Mutations at the interface of a minibinder with a DUF3263 domain-containing protein

The target is a DUF3263 domain-containing protein.

Target sequence: MSGTTGTARSTSASSAPLSERDREVLDFERDWTSRSGDKEDAIRSRFGLSVARYYQVLGAVLASPAALAHDPMLVKRLLRIRDGRSGARAARRLGRPE

Starting minibinder sequence: GPTEDEQMLETYDQAVDVKNEILDLISENPELVEELKEKGLSKEAARDLFNGVFLAADYGYLPLQKKVFKKLKKFREKVKEVLQ

Every structure and outcome here is a computed view of the interface, not a laboratory measurement.

Introduced into the starting binder, D48N+L64D gives a predicted affinity that is severely compromised. Binder Asp48 originally hydrogen-bonds to target Ser50, while Leu64, in binder helix 4, rests against target Lys39, Glu40, Val51 and Tyr55. The variant cannot be placed reliably. A carboxylate probably suits this partly nonpolar patch poorly, although the effects of the two mutations cannot be separated.

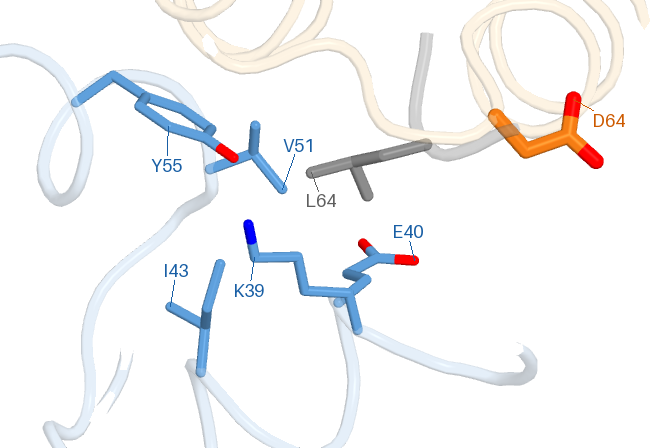
L64D overlaid on the earlier pose near target Lys39, Glu40, Val51 and Tyr55, with the old side chain gray, the new one orange and target residues blue. Each close-up shows one of several predicted models, with close polar atoms joined by dashes; the text counts only contacts that most of the models share.

M8R+L9Y is flagged for a possible large loss of affinity. In binder helix 1, Met8 lies against target Arg85, and Leu9 against target Arg89 and Arg92. No dependable binding mode emerges for the variant. Adding an arginine beside these positive residues may cause repulsion, and tyrosine may fit less well than leucine.

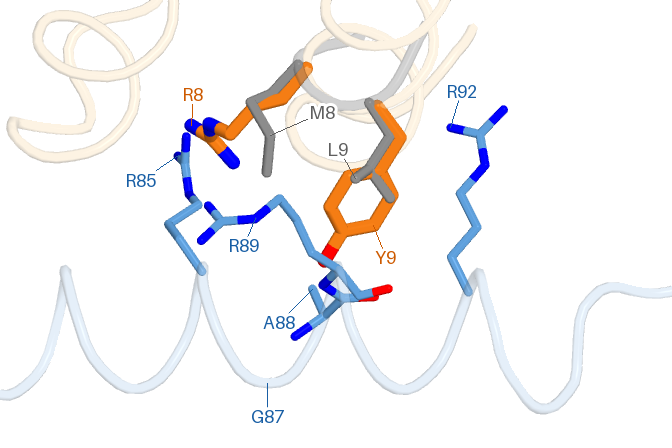
M8R+L9Y overlaid on the earlier pose, with target Arg85, Ala88, Arg89 and Arg92.

With D48Y+F54M in helix 3, the binder is predicted to underperform the starting design. Binder Tyr48 keeps the hydrogen bond to target Ser50 and adds contact with target Ala52, but Met54 only grazes target Arg89, against which Phe54 had rested. Losing that aromatic surface may outweigh the additions, which include a hydrogen bond from binder Tyr12 to target Arg93.

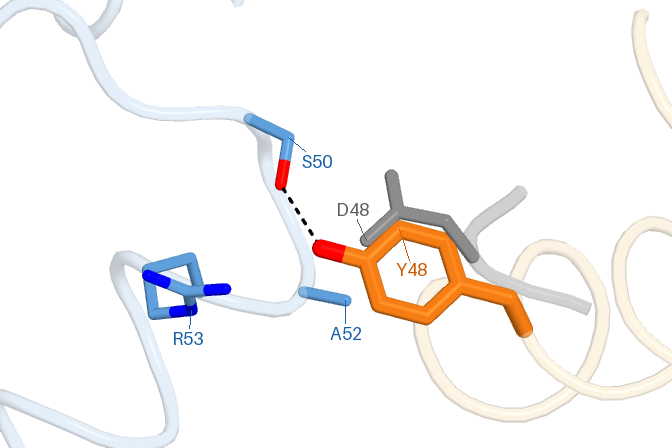
D48Y beside target Ser50, Ala52 and Arg53.

Predicted engagement of the target by the D5Y+A57M variant intensifies greatly. Binder position 5, in helix 1, trades a salt bridge with target Arg85 for contact with target Ala88. In helix 3, binder Met57 retains the backbone hydrogen bond to target Arg85 and adds one to target Arg89, while binder Asp58 and Gly60 gain backbone hydrogen bonds to target Arg85. More nonpolar surface and a better-seated helix 3 could both contribute. This variant becomes the working design.

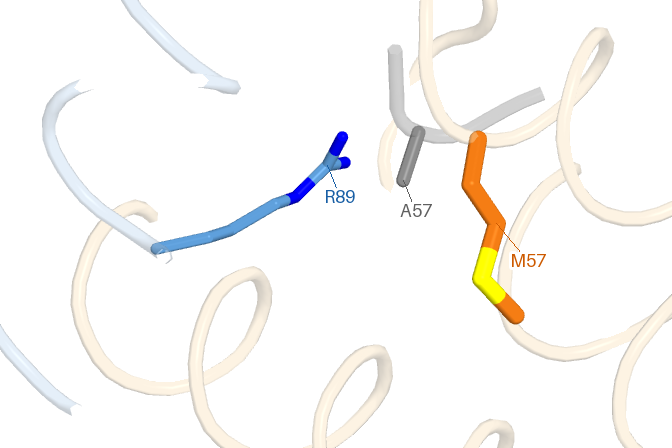
A57M beside target Arg89.

Introduced into the working design, N51G+Y61D leaves predicted affinity roughly conserved. Binder position 51, in helix 3, only brushes target Gln56 as either asparagine or glycine. Binder loop residue Tyr61 leans on target Thr33 and Ser34, whereas Asp61 scarcely reaches the serine. Neither original side chain appears essential in this pose, and the mutations are not kept.

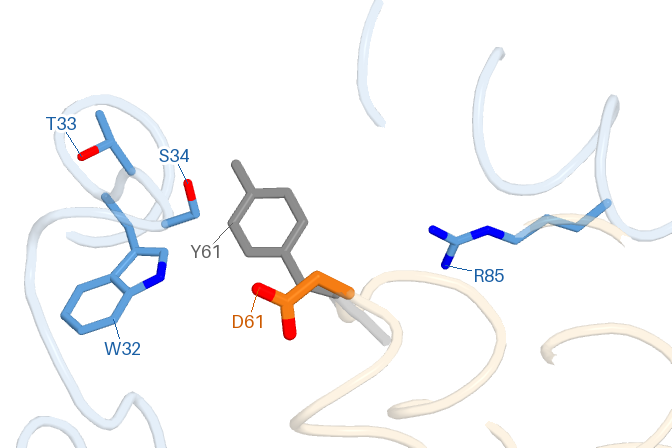
Y61D with target Trp32, Thr33, Ser34 and Arg85.

Y5F+F54K is flagged for a possible affinity gain. Binder Phe5 keeps the contact with target Ala88 and also lies against target Arg85. Binder Phe54 has no stable partner in the working design, whereas Lys54 forms a salt bridge with target Glu98 and runs alongside target Arg89 despite their like charges. Binder Tyr12 and Val16 also gain contact with target Arg93, and the tyrosine hydrogen-bonds to target Glu98. A broader hold on the target's C-terminal end may explain the gain. Both mutations join the working design.

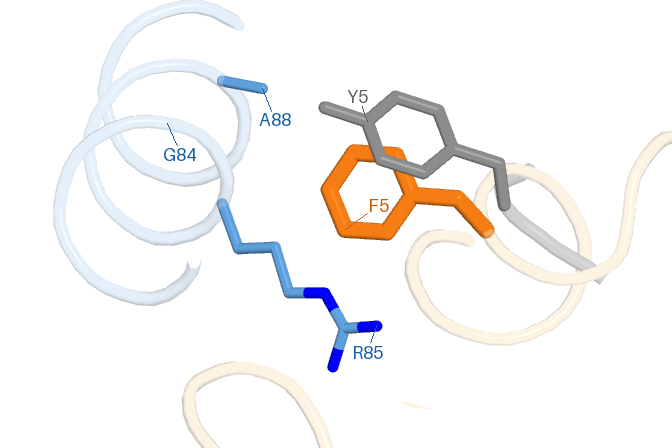
Y5F with target Gly84, Arg85 and Ala88.

With K54W+M57E in place, the binder is predicted to fall far short of the working design. Binder Trp54 gives up the salt bridge to target Glu98 and hardly meets target Arg89. Binder Glu57 pairs with that arginine but loses the backbone hydrogen bond to target Arg85. Binder helix 1 also sheds polar contacts, so the new ion pair appears to be poor compensation.

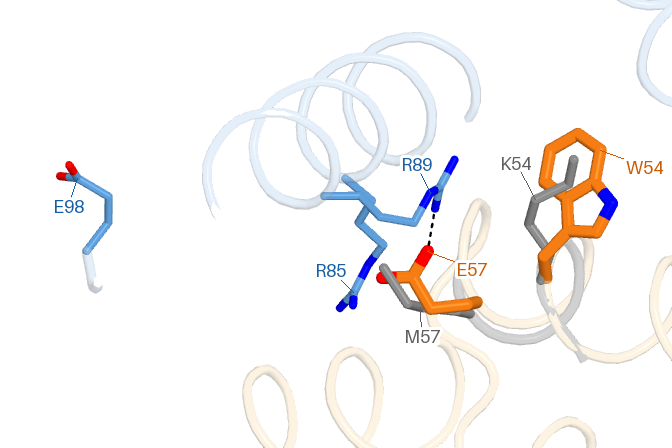
K54W+M57E with target Arg85, Arg89 and Glu98.

Modelled engagement of the target by the A56I+L64F variant wanes. Binder Ile56 settles against target Tyr55, which alanine only skimmed, and binder Phe64 extends leucine's contacts to target Ser36 and Val51. Elsewhere, binder Asp48 loses its hydrogen bond to target Ser50, and binder Tyr12 leaves target Arg93. The larger side chains may gain local contact at the expense of the overall fit.

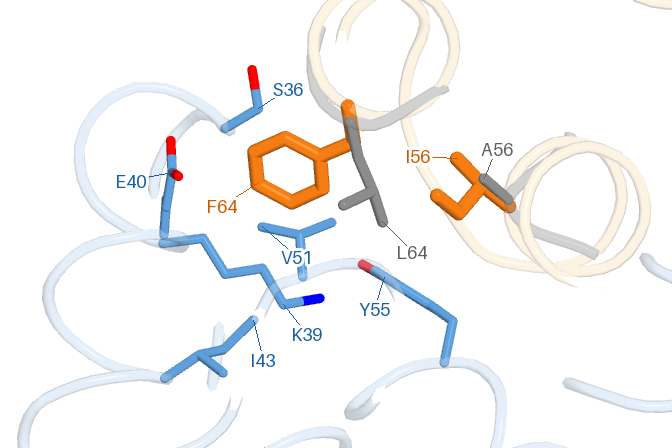
A56I+L64F with target Lys39, Glu40, Val51 and Tyr55, the old binder overlaid on the new pose.

Introduced into helix 1, F5D+L9E gives a predicted affinity that is compromised. Binder Asp5 and Glu9 form salt bridges with target Arg85 and Arg89, respectively. These replace the close fit of binder Phe5 against target Arg85 and Ala88, and of binder Leu9 against target Arg89 and Arg92. Arginine offers a hydrocarbon stem as well as a charge, and here nonpolar contact seems the more valuable.

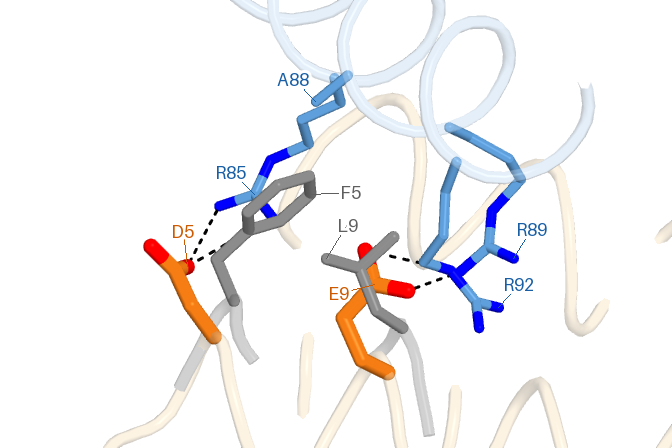
F5D+L9E with target Arg85, Ala88, Arg89 and Arg92.

M57D+D58E is flagged for a possible steep drop in affinity. In the working design, binder Met57 contacts target Arg85 and Arg89, while binder Asp58 touches target Ser86 and pairs with target Arg89. The variant has no trustworthy placement, so its contacts cannot explain the result. Aspartate's low helix propensity and glutamate's extra length might each unsettle this end of helix 3.

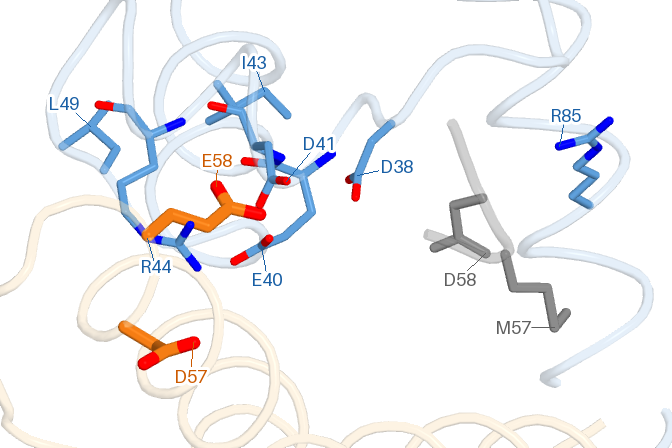
M57D+D58E overlaid on the earlier pose, with target Asp38, Glu40, Asp41, Arg44 and Arg85.

With D13Q+Y59V in place, the binder is expected to underperform the working design by a wide margin. Binder Asp13, in helix 1, forms salt bridges with target Arg92 and Arg93. Binder Tyr59, in helix 3, nestles among target Tyr55, Leu58, Leu62 and Arg82 and hydrogen-bonds to the arginine. The variant's position on the target is uncertain. Glutamine lacks the charge and valine lacks the reach and hydroxyl, so either could be responsible.

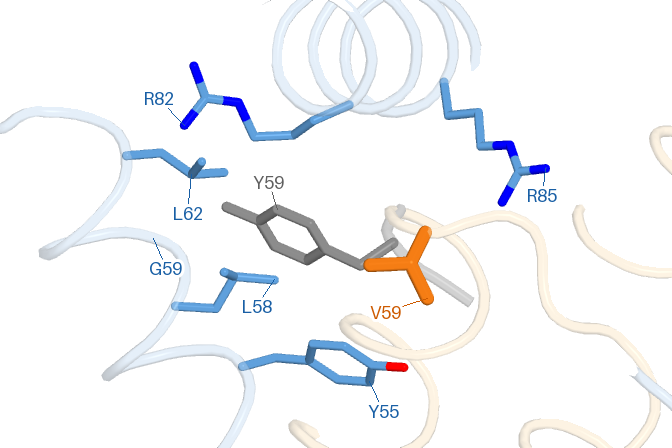
Y59V overlaid on the earlier pose, with target Tyr55, Leu58, Leu62 and Arg82.

Computed engagement of the target by the L9E+N51G variant wanes sharply. Binder Glu9 again exchanges leucine's contacts for a salt bridge with target Arg89, and binder Phe5, Glu10 and Tyr12 lose interactions with target Arg85, Arg92 and Arg93, respectively. Binder position 51 remains peripheral. Because N51G was tolerated in an earlier pairing, L9E is the likelier cause.

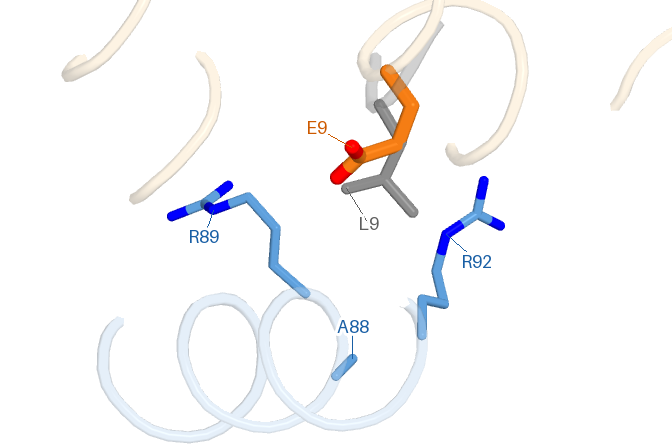
L9E with target Ala88, Arg89 and Arg92.

Introduced into the binder, L55E+K71E gives a much weaker predicted affinity. In helix 3, binder Leu55 covers target Ala52 and Tyr55, while Glu55 retains only the tyrosine. In helix 4, binder Glu71 loses lysine's salt bridge with target Glu40 and forms no lasting pair with nearby target Arg44. Placing charge on a nonpolar surface and removing an ion pair are both plausible costs.

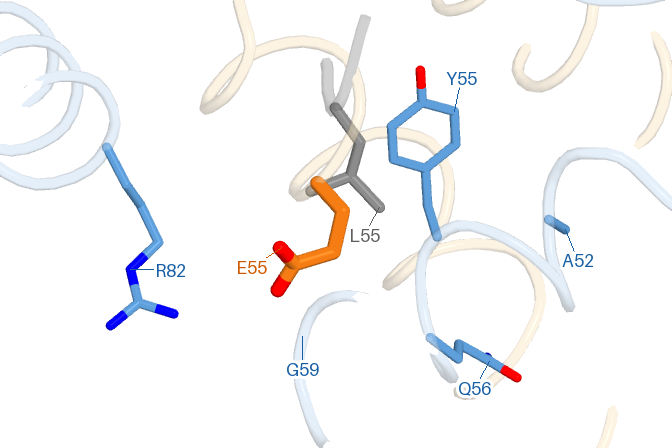
L55E with target Ala52, Tyr55, Gln56 and Arg82.

M57A+Y61D is flagged as possibly neutral for predicted affinity. Binder Ala57 keeps only a faint contact with target Arg85 and loses target Arg89. Binder Asp61 replaces tyrosine's contacts with target Arg35, Gly37 and Lys39 by a salt bridge to the lysine. Either the changes offset each other or the methionine matters little. The working design stays as it is.

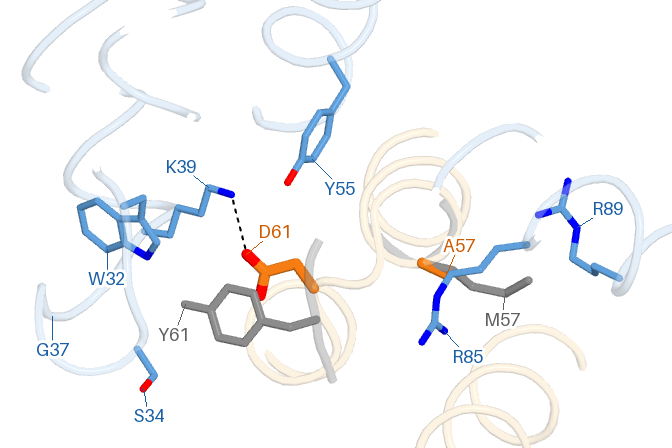
M57A+Y61D with target Gly37, Lys39, Arg85 and Arg89.

With L9Y+G60E in place, the binder is predicted to trail the working design badly. Binder Tyr9 still lies against target Arg89 and Arg92, but neighboring binder Glu10 and Tyr12 lose contacts. At the end of helix 3, binder Glu60 loses glycine's backbone hydrogen bond to target Arg85. Added bulk at either site may disturb the fit.

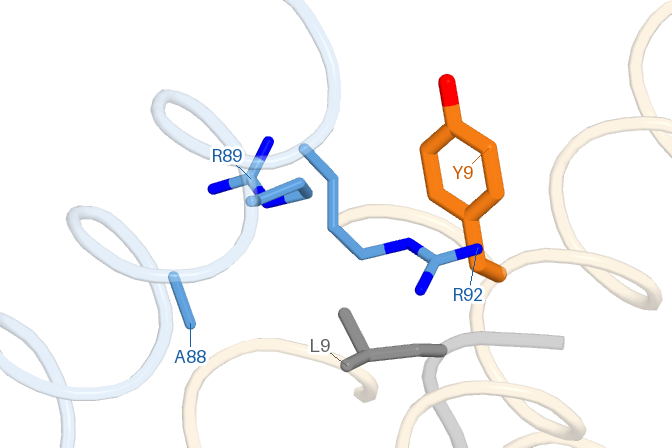
L9Y with target Ala88, Arg89 and Arg92.

Predicted engagement of the target by the N51Q+L64R variant falls steeply. Binder Asn51 is only marginally in contact with target Ala52 and Gln56, whereas binder Leu64 sits against target Lys39, Glu40 and Tyr55. No reliable complex is obtained for the variant. The leucine is the more probable source of the loss, since every variant replacing it fares worse, although none changes it alone.

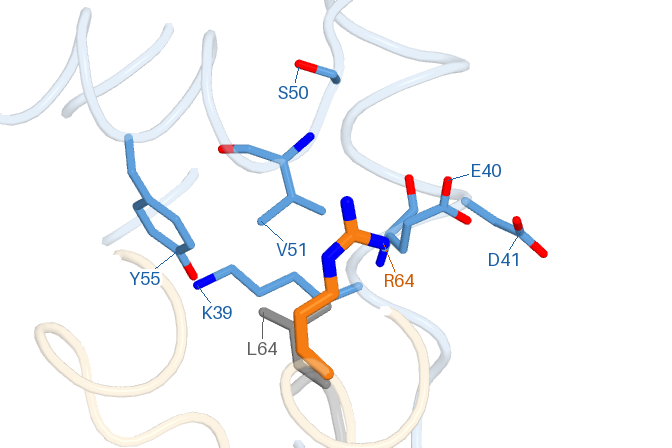
L64R overlaid on the earlier pose, with target Lys39, Glu40, Val51 and Tyr55.

Introduced into the binder, M57F+Y61Q gives a computed affinity that is heavily compromised. The binder adopts a different pose, in which its Phe57 meets target Tyr55 and Arg85 instead of lying against target Arg89. Binder Gln61 holds none of tyrosine's contacts with target Arg35, Gly37 and Lys39. The rigid ring at position 57 may encourage the shift, but its effect is not isolated.

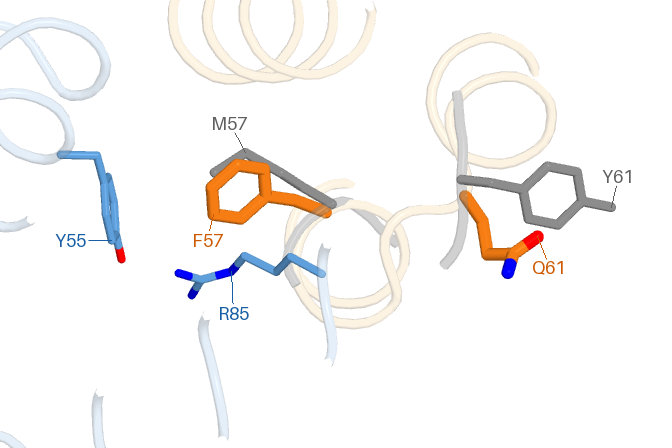
M57F+Y61Q with target Tyr55 and Arg85, the old binder overlaid on the new pose.

The best design overall carries D5F+F54K+A57M relative to the start. It is predicted to bind far better than the starting design, and its interface is modelled with confidence.

Final sequence: GPTEFEQMLETYDQAVDVKNEILDLISENPELVEELKEKGLSKEAARDLFNGVKLAMDYGYLPLQKKVFKKLKKFREKVKEVLQ

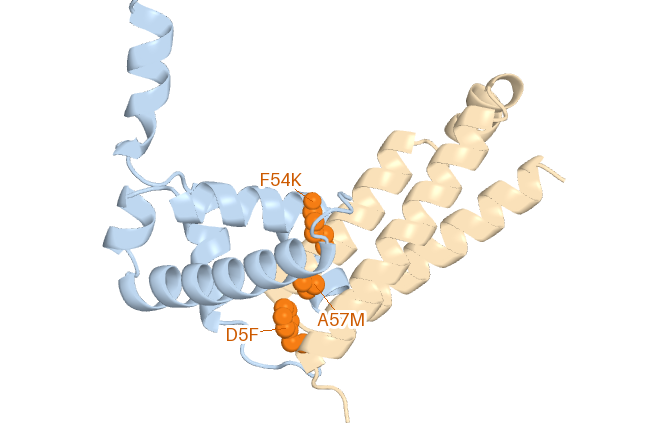
The final complex, with the target pale blue, the binder pale orange and the side chains of D5F+F54K+A57M as orange spheres.

The predictions favor a binder that meets the target's arginine-rich stretch, from Arg85 to Arg93, with both nonpolar surface and well-placed charge. In binder helix 1, this means an aromatic residue at position 5 and leucine at 9, with Tyr12 and Val16 against target Arg93 and acids at 10 and 13 supplying salt bridges. In binder helix 3, the favored set includes Lys54 facing target Glu98, Asp58 facing target Arg89, and Gly60 with its backbone hydrogen bond to target Arg85. Methionine suits binder position 57, though alanine is tolerated alongside Y61D.

Around target Tyr55, the predictions favor binder Leu55, Tyr59 and Leu64, with binder Lys67 and Lys71 addressing the acidic patch at target Glu40. Binder positions 51 and 61 appear more permissive, accepting glycine and aspartate, respectively. The predictions argue against acids at binder positions 9, 55, 57, 60 and 71, a charged or bulkier residue at 64, and a shortened side chain at 59. Because the mutations come in pairs, these preferences remain inferences, but they suggest that a new salt bridge seldom repays the loss of a good nonpolar fit on this target.